Designing a minibinder against a bacterial DRTGG domain-containing protein

The target is a bacterial DRTGG domain-containing protein.

Target sequence: MTLNEIKDILQAEVLTSNFDTDMHIEKVCSTDLMSDVLAFSQSGDLLLTGLVDGAAVRTADIAHVKAIVFVRGKRPSKETITLADEKNIPLLATKLSMFETCGRLYVNKLQTSINAG

Starting binder sequence: SRARRRRQIEVIRRMGDAAFNLLLAAADGMSPEELEAEGREMGVSEREIAEVKELQRSNPSPDELKELIREFGRSQ

Co-folded model of the target and the binder:
């Protein structure tokens, strides 16, 4: 699924200047805990989170997350948006709750990164 | 060494949230002087600021500190 399709499904606003509409996403990590991102995300994941500060962007960079969607209409600072642009990590914002965001992506067959194996 | 790496991970595990956020900035290349200023502004203790700076100094190559943070994440 492309990032542009995800934007449309979630009715999301693009916050960053660098937005690759054709970026491919297969797996999703949804959490507000950055330790969970480090423990359970996979390289190339989309991160869904309510944490809008620079820690989310820096954690995504370290974990090789491709893009971030902020839920519940939360918006990061301009400084955080600038940091994300520097790292080529697109930021999106949706008014949807975490549950609705996960639900819409799940029915469109995106997979969770957390897997019992 | 494994013993050194394990001690570094334990230092990270004991950090408060603000100190951990400062460590993320250190892994992103923030200078020791900026870490001091930012850490004090965020309310990070002088002890934790010193720990972040030492972890940065001990892991000086571009990706070493990021790999340590990833190893910490996997150890949880």
């Amino acid at each position: 699924m492309t990032l542009n399709e995800i934007k449309d499904i979630l009715q999301a606003e693009v916050l960053t200047s660098n937005f690759d509409t054709d970026m491919h996403i297969e797996k999703v990590c949804s959490t507000d805990l950055m330790s969970d991102v480090l423990a359970f995300s996979q390289s190339g994941d989309l991160l869904l989170t309510g944490l809008v500060d620079g820690a989310a962007v820096r954690t995504a960079d370290i974990a090789h997350v491709k893009a971030i969607v902020f839920v519940r209409g939360k918006r990061p600072s301009k400084e955080t948006i600038t940091l994300a642009d520097e790292k080529n990590i697109p930021l999106l914002a949706t008014k949807l709750s975490m549950f609705e965001t996960c639900g819409r992506l799940y029915v469109n067959k995106l997979q969770t990164s957390i897997n019992a194996g | 060494s494994r013993a050194r790496r394990r001690r570094q991970i334990e230092v990270i595990r004991r950090m408060g949230d603000a100190a951990f956020n400062l460590l993320l900035a250190a892994a992103d290349g923030m200078s020791p002087e900026e870490l001091e200023a930012e850490g004090r502004e965020m309310g990070v203790s002088e002890r934790e600021i010193a720990e972040v700076k030492e972890l940065q100094r001990s892991n000086p190559s571009p990706d070493e500190l990021k790999e340590l943070i990833r190893e910490f994440g996997r150890s949880q």

All structures and binding effects described here come from computational prediction, not from experiment.

The first candidate changes Gly73 to Tyr in the binder's fifth helix, and predicted affinity decreases sharply. Glycine only grazes the target's Leu38 and Ala39. Tyrosine presses against both and Ser35, but the binder's Ile69 loses contact with the target's Ile62, suggesting that the ring forces the helix out of its seat.

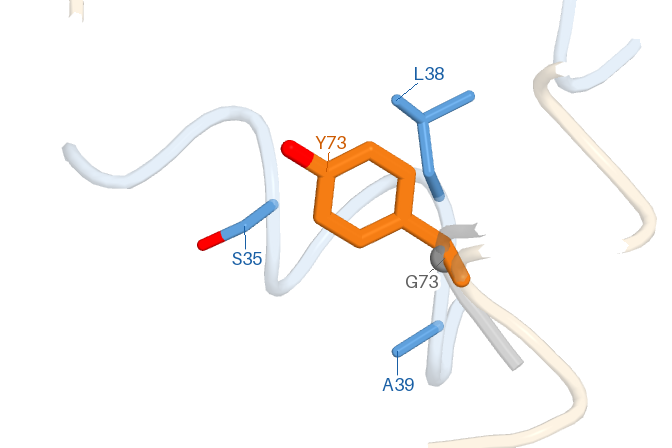
Gly73 to Tyr beside target Ser35, Leu38 and Ala39, with the old side chain gray, the new one orange and target residues blue. In every panel, a dashed line is a polar contact in that particular model; only those that persist from model to model count as bonds in the text.

With Asn21 to Asp in the binder's second helix and Arg70 to Asn in its fifth, the modelled interface deteriorates. Asp21 rests against the target's Ala55 but brings negative charge near its Asp53. Asn70 still touches the target's Ile62 but lacks arginine's hydrogen bond to that residue's backbone. Either change could be responsible.

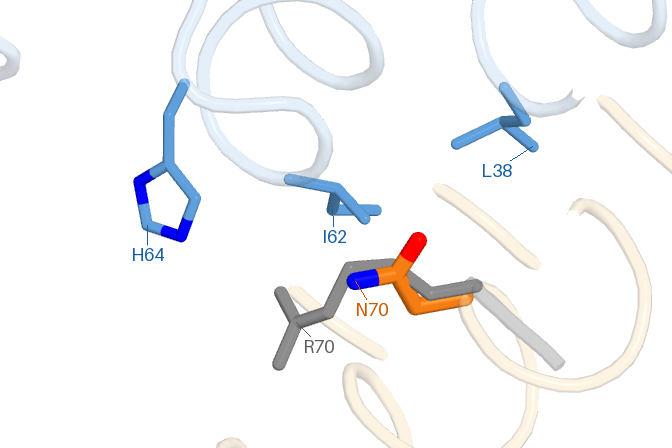
Arg70 to Asn with target Leu38, Ile62 and His64.

Combining Asp28 to Ser with Lys66 to Pro is predicted to destabilize the complex severely. Asp28, in the second helix, forms salt bridges with the target's Arg58 and Lys87. Lys66, in the fifth, forms one with the target's Asp61 and lies against its Ile62. The new residues lose all these bridges, and proline may also distort its helix.

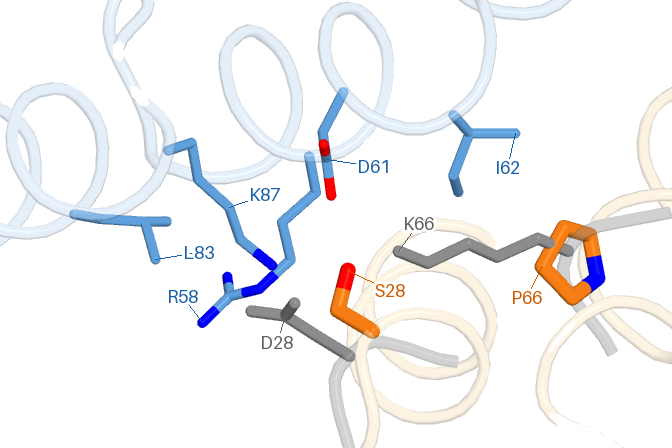
Asp28 to Ser and Lys66 to Pro with target Arg58, Asp61, Ile62, Leu83 and Lys87.

Phe20 to Met, in the second helix, leaves predicted affinity about the same. Phenylalanine sits against the target's Leu38, whereas methionine only brushes it, so a looser hydrophobic contact seems tolerable here. The starting sequence remains the best design so far.

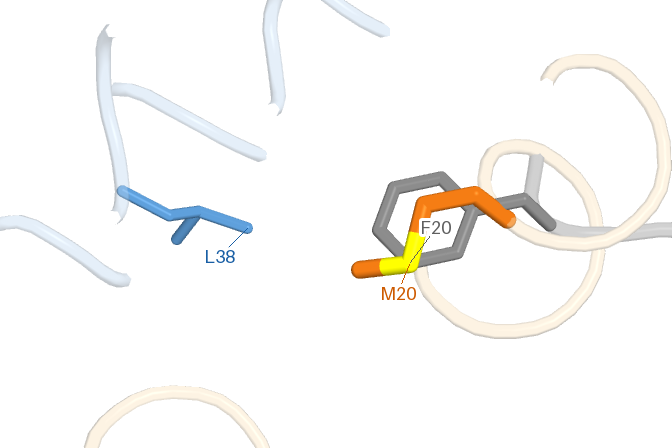
Phe20 to Met beside target Leu38.

Changing Ala25 to Arg in the same helix makes little difference to the modelled interface. Alanine hardly reaches the target's Arg58, and arginine puts a like charge near it without gaining a favorable contact. The flexible side chain may be able to ease the repulsion.

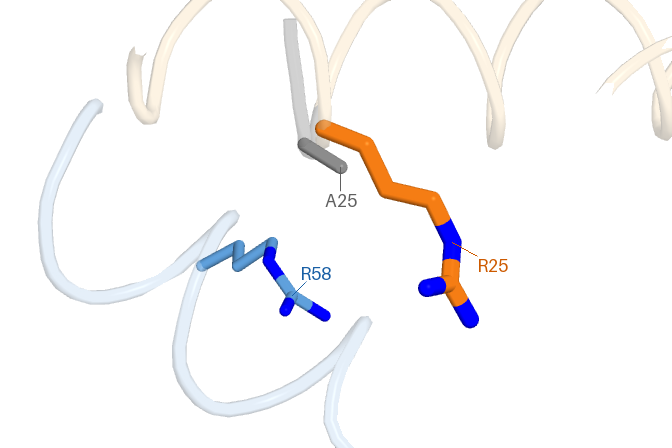
Ala25 to Arg beside target Arg58.

The next candidate pairs Asp28 to Arg with Arg70 to Ala, and predicted affinity decreases steeply. The binder cannot be placed reliably, so its new contacts are unknown. Chemically, Arg28 would face the positive target residues Arg58 and Lys87, and Ala70 has no side-chain donor for the backbone of target Ile62.

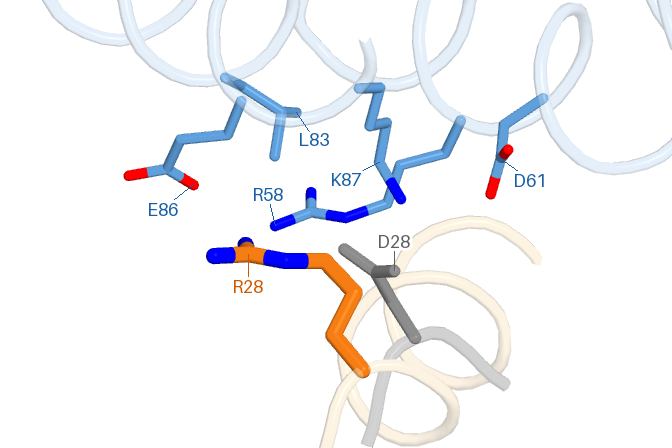
Asp28 to Arg, laid onto the earlier design's pose, with target Arg58, Asp61, Leu83, Glu86 and Lys87.

When Leu24 to Tyr accompanies Asp28 to Glu, the modelled interface deteriorates greatly, and no dependable binding arrangement emerges. Leu24, in the second helix, normally nestles against the target's Ala55 and Arg58, where tyrosine may be too large. Glutamate keeps the charge at position 28 but extends it, which could misalign the salt bridges.

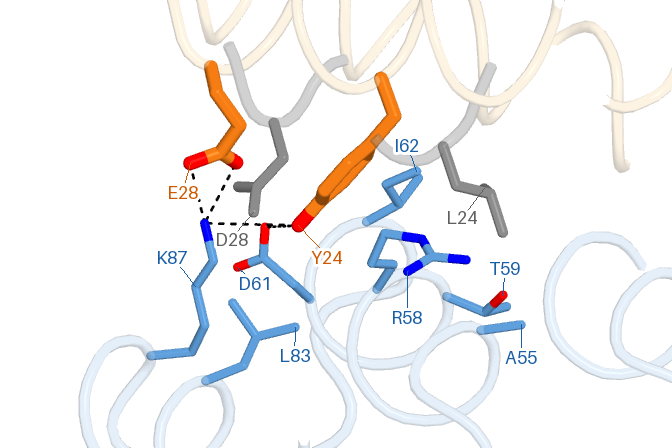
Leu24 to Tyr and Asp28 to Glu with target Ala55, Arg58, Thr59, Asp61, Ile62, Leu83 and Lys87.

Lys66 to Tyr is predicted to destabilize the complex strongly, leaving the binder's position uncertain. Tyrosine might cover the target's Ile62, but it cannot replace lysine's salt bridge with the target's Asp61, a plausible reason for the loss.

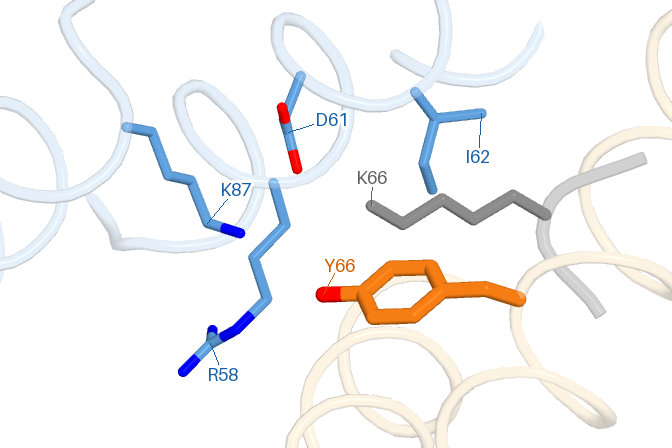
Lys66 to Tyr with target Arg58, Asp61, Ile62 and Lys87.

On its own, Asn21 to Asp leaves predicted affinity essentially unchanged. A faint contact with the target's Ala55 gives way to a like charge near its Asp53, apparently at little cost. This points to Arg70 to Asn, and its missing hydrogen bond, as the likelier problem in the earlier pair.

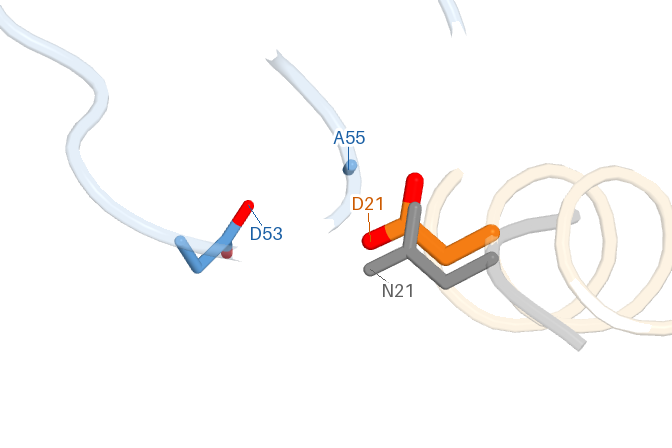
Asn21 to Asp with target Asp53 and Ala55.

With Gly73 to Ile, predicted affinity decreases drastically, and the binder has no trustworthy placement. A branched aliphatic side chain fails here as the aromatic one does. The likely reason is lack of room beside the target's Leu38 and Ala39, however well their hydrophobic character suits isoleucine.

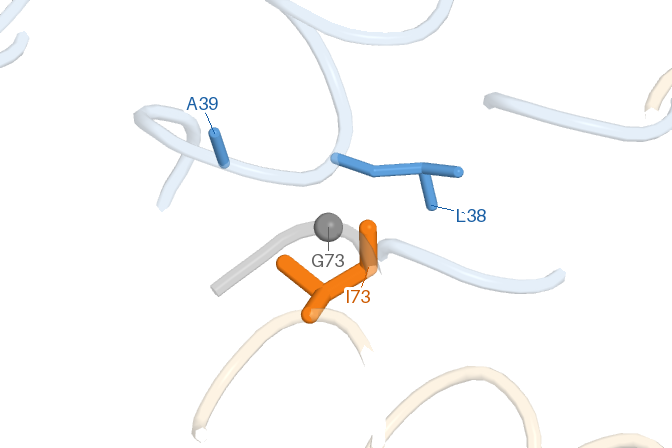
Gly73 to Ile beside target Leu38 and Ala39.

Phe20 to Leu together with Ala25 to Lys is predicted to destabilize the complex greatly. The original residues meet the target's Leu38 and Arg58 respectively, but the new model is too uncertain to show what changes. Since the similar methionine and arginine substitutions are each tolerated, the size of this loss is unexplained.

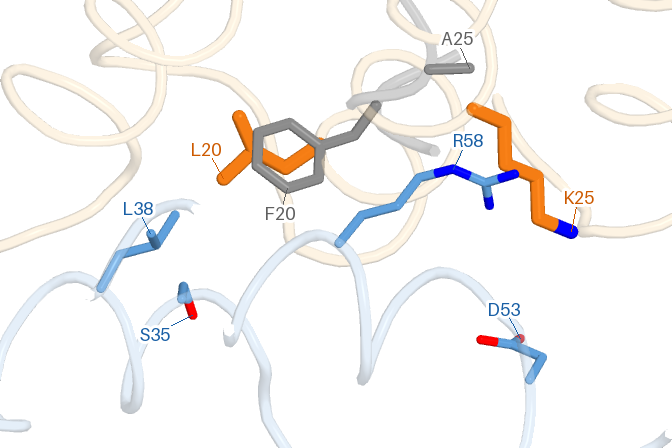
Phe20 to Leu and Ala25 to Lys with target Ser35, Leu38, Asp53 and Arg58.

For Ala25 to Tyr, predicted affinity increases. Where alanine scarcely meets the target's Arg58, tyrosine lies against it and hydrogen bonds to the target's Asp53. Nearby, the binder's Phe20 gains contact with target Ser35, and its Leu24 trades target Arg58 for Met34 and Thr59. An uncharged ring with a polar tip seems to suit this spot between opposite charges. This becomes the best design so far, and subsequent candidates carry Tyr25.

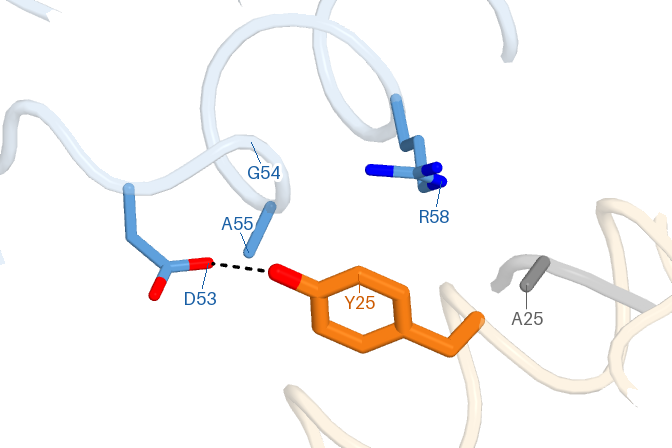
Ala25 to Tyr with target Asp53, Gly54, Ala55 and Arg58.

Adding Lys66 to Ser and Gly73 to Leu makes the modelled interface deteriorate severely, with no reliable placement of the binder. Serine cannot form the salt bridge to target Asp61, and leucine probably crowds target Leu38 and Ala39. This candidate cannot separate the two effects.

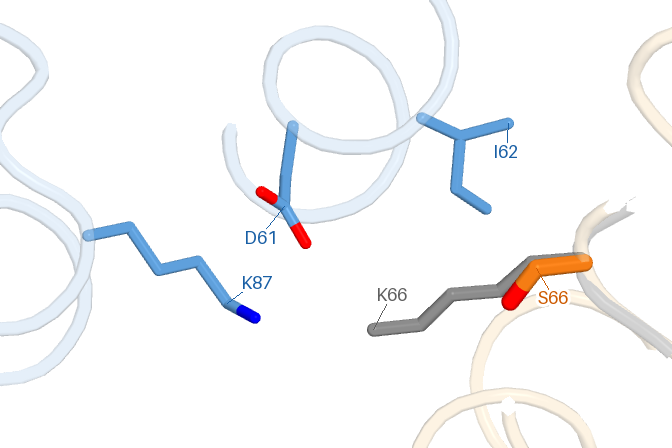
Lys66 to Ser, laid onto the earlier design's pose, with target Asp61, Ile62 and Lys87.

Leu24 to Tyr, now without a change at position 28, is predicted to destabilize the complex heavily. Leucine fits against the target's Met34, Ala55 and Thr59. Tyrosine instead leans on Arg58 and Ile62 and hydrogen bonds to Thr59. Meanwhile, the binder's Phe20 loses target Met34 and Ser35, and its Asn21 loses target Ala55. The ring appears to pry the helix away, costing more than the hydrogen bond returns.

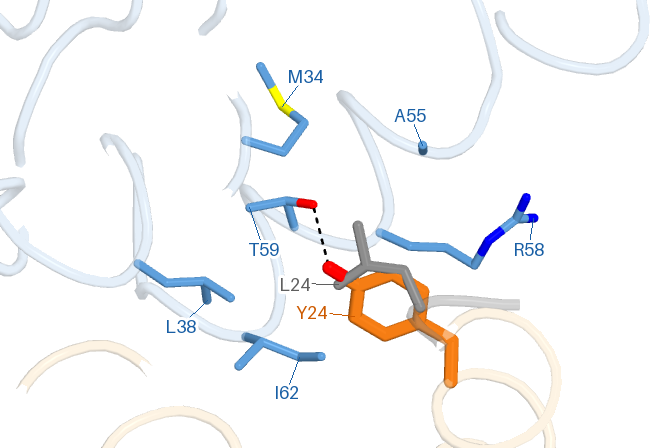
Leu24 to Tyr with target Met34, Leu38, Ala55, Arg58, Thr59 and Ile62.

Ala27 to Ser, in the second helix, has no clear effect on predicted affinity. Both small residues only skim the target's Ile62, and the hydroxyl finds no target partner. Ala27 is retained.

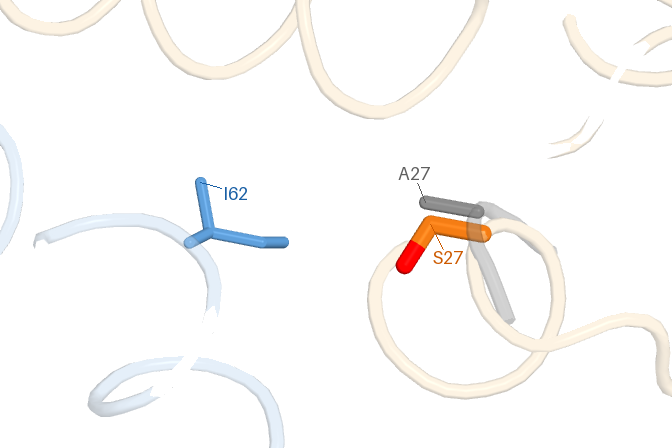
Ala27 to Ser beside target Ile62.

With Lys66 to Ser alone, predicted affinity decreases sharply. Serine escapes the like charge of the target's Lys87, but loses the salt bridge with Asp61 and most of the contact with Ile62. The binder's Asn21 also loses target Ala55, and its Leu24 loses target Met34 and Thr59. Lys66 thus seems to help seat both contacting helices.

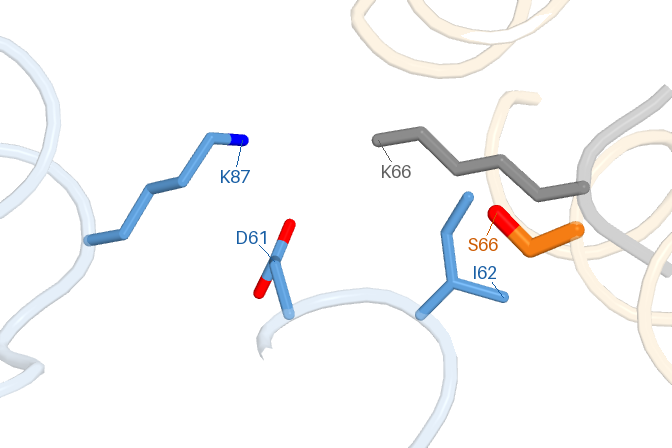
Lys66 to Ser with target Asp61, Ile62 and Lys87.

Glu38 to Arg in the binder's third helix, combined with Pro62 to Gln in its fifth, is predicted to stabilize the complex. Neither position touches the target consistently, before or after, so contacts do not explain the gain and neither substitution can take the credit. Both are carried forward.

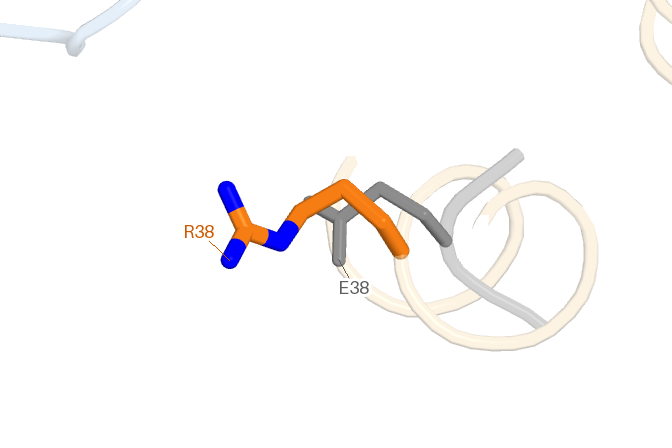
Glu38 to Arg, with no target residue close enough to be drawn.

The best design overall carries Ala25 to Tyr, Glu38 to Arg and Pro62 to Gln. Its predicted affinity is far higher than that of the starting design, and its interface is modelled with confidence.

Final binder sequence: SRARRRRQIEVIRRMGDAAFNLLLYAADGMSPEELEARGREMGVSEREIAEVKELQRSNPSQDELKELIREFGRSQ

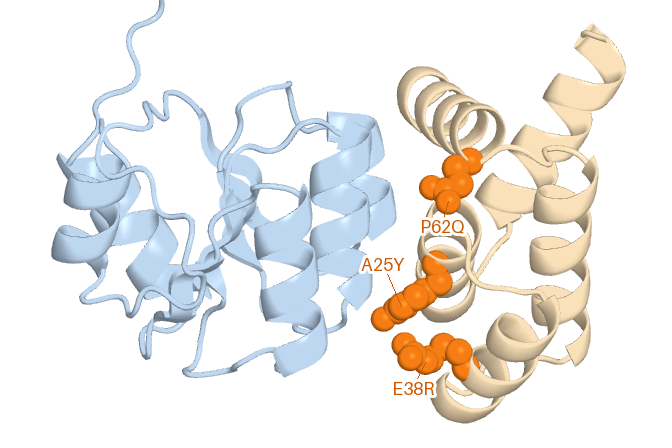
The final complex, with the target pale blue, the binder pale orange and side chains that differ from the start as orange spheres.

The predictions favor a binder that lays two helices across the target's hydrophobic patch and anchors them with polar contacts. On the second helix, position 24 suits a leucine against target Met34, Ala55 and Thr59. Position 20 suits phenylalanine against target Met34, Ser35 and Leu38, although methionine is tolerated in the starting design. Position 25 favors tyrosine, which in the final model lies along target Ala55 and Arg58 and hydrogen bonds to Asp53 and the Gly54 backbone. Asp28 is worth keeping for its salt bridges to target Arg58 and Lys87, though it is never changed alone.

On the fifth helix, the predictions favor lysine at 66 to pair with target Asp61, and glycine at 73. Arginine at 70 probably helps through its bond to the target's Ile62 backbone, while Ile69, never varied, covers target Leu38 and Ile62. Away from the interface, Arg38 and Gln62 are favored as a pair in the binder. The changes to avoid are bulky side chains at 73, tyrosine at 24 and loss of the lysine at 66, each of which greatly weakens predicted binding.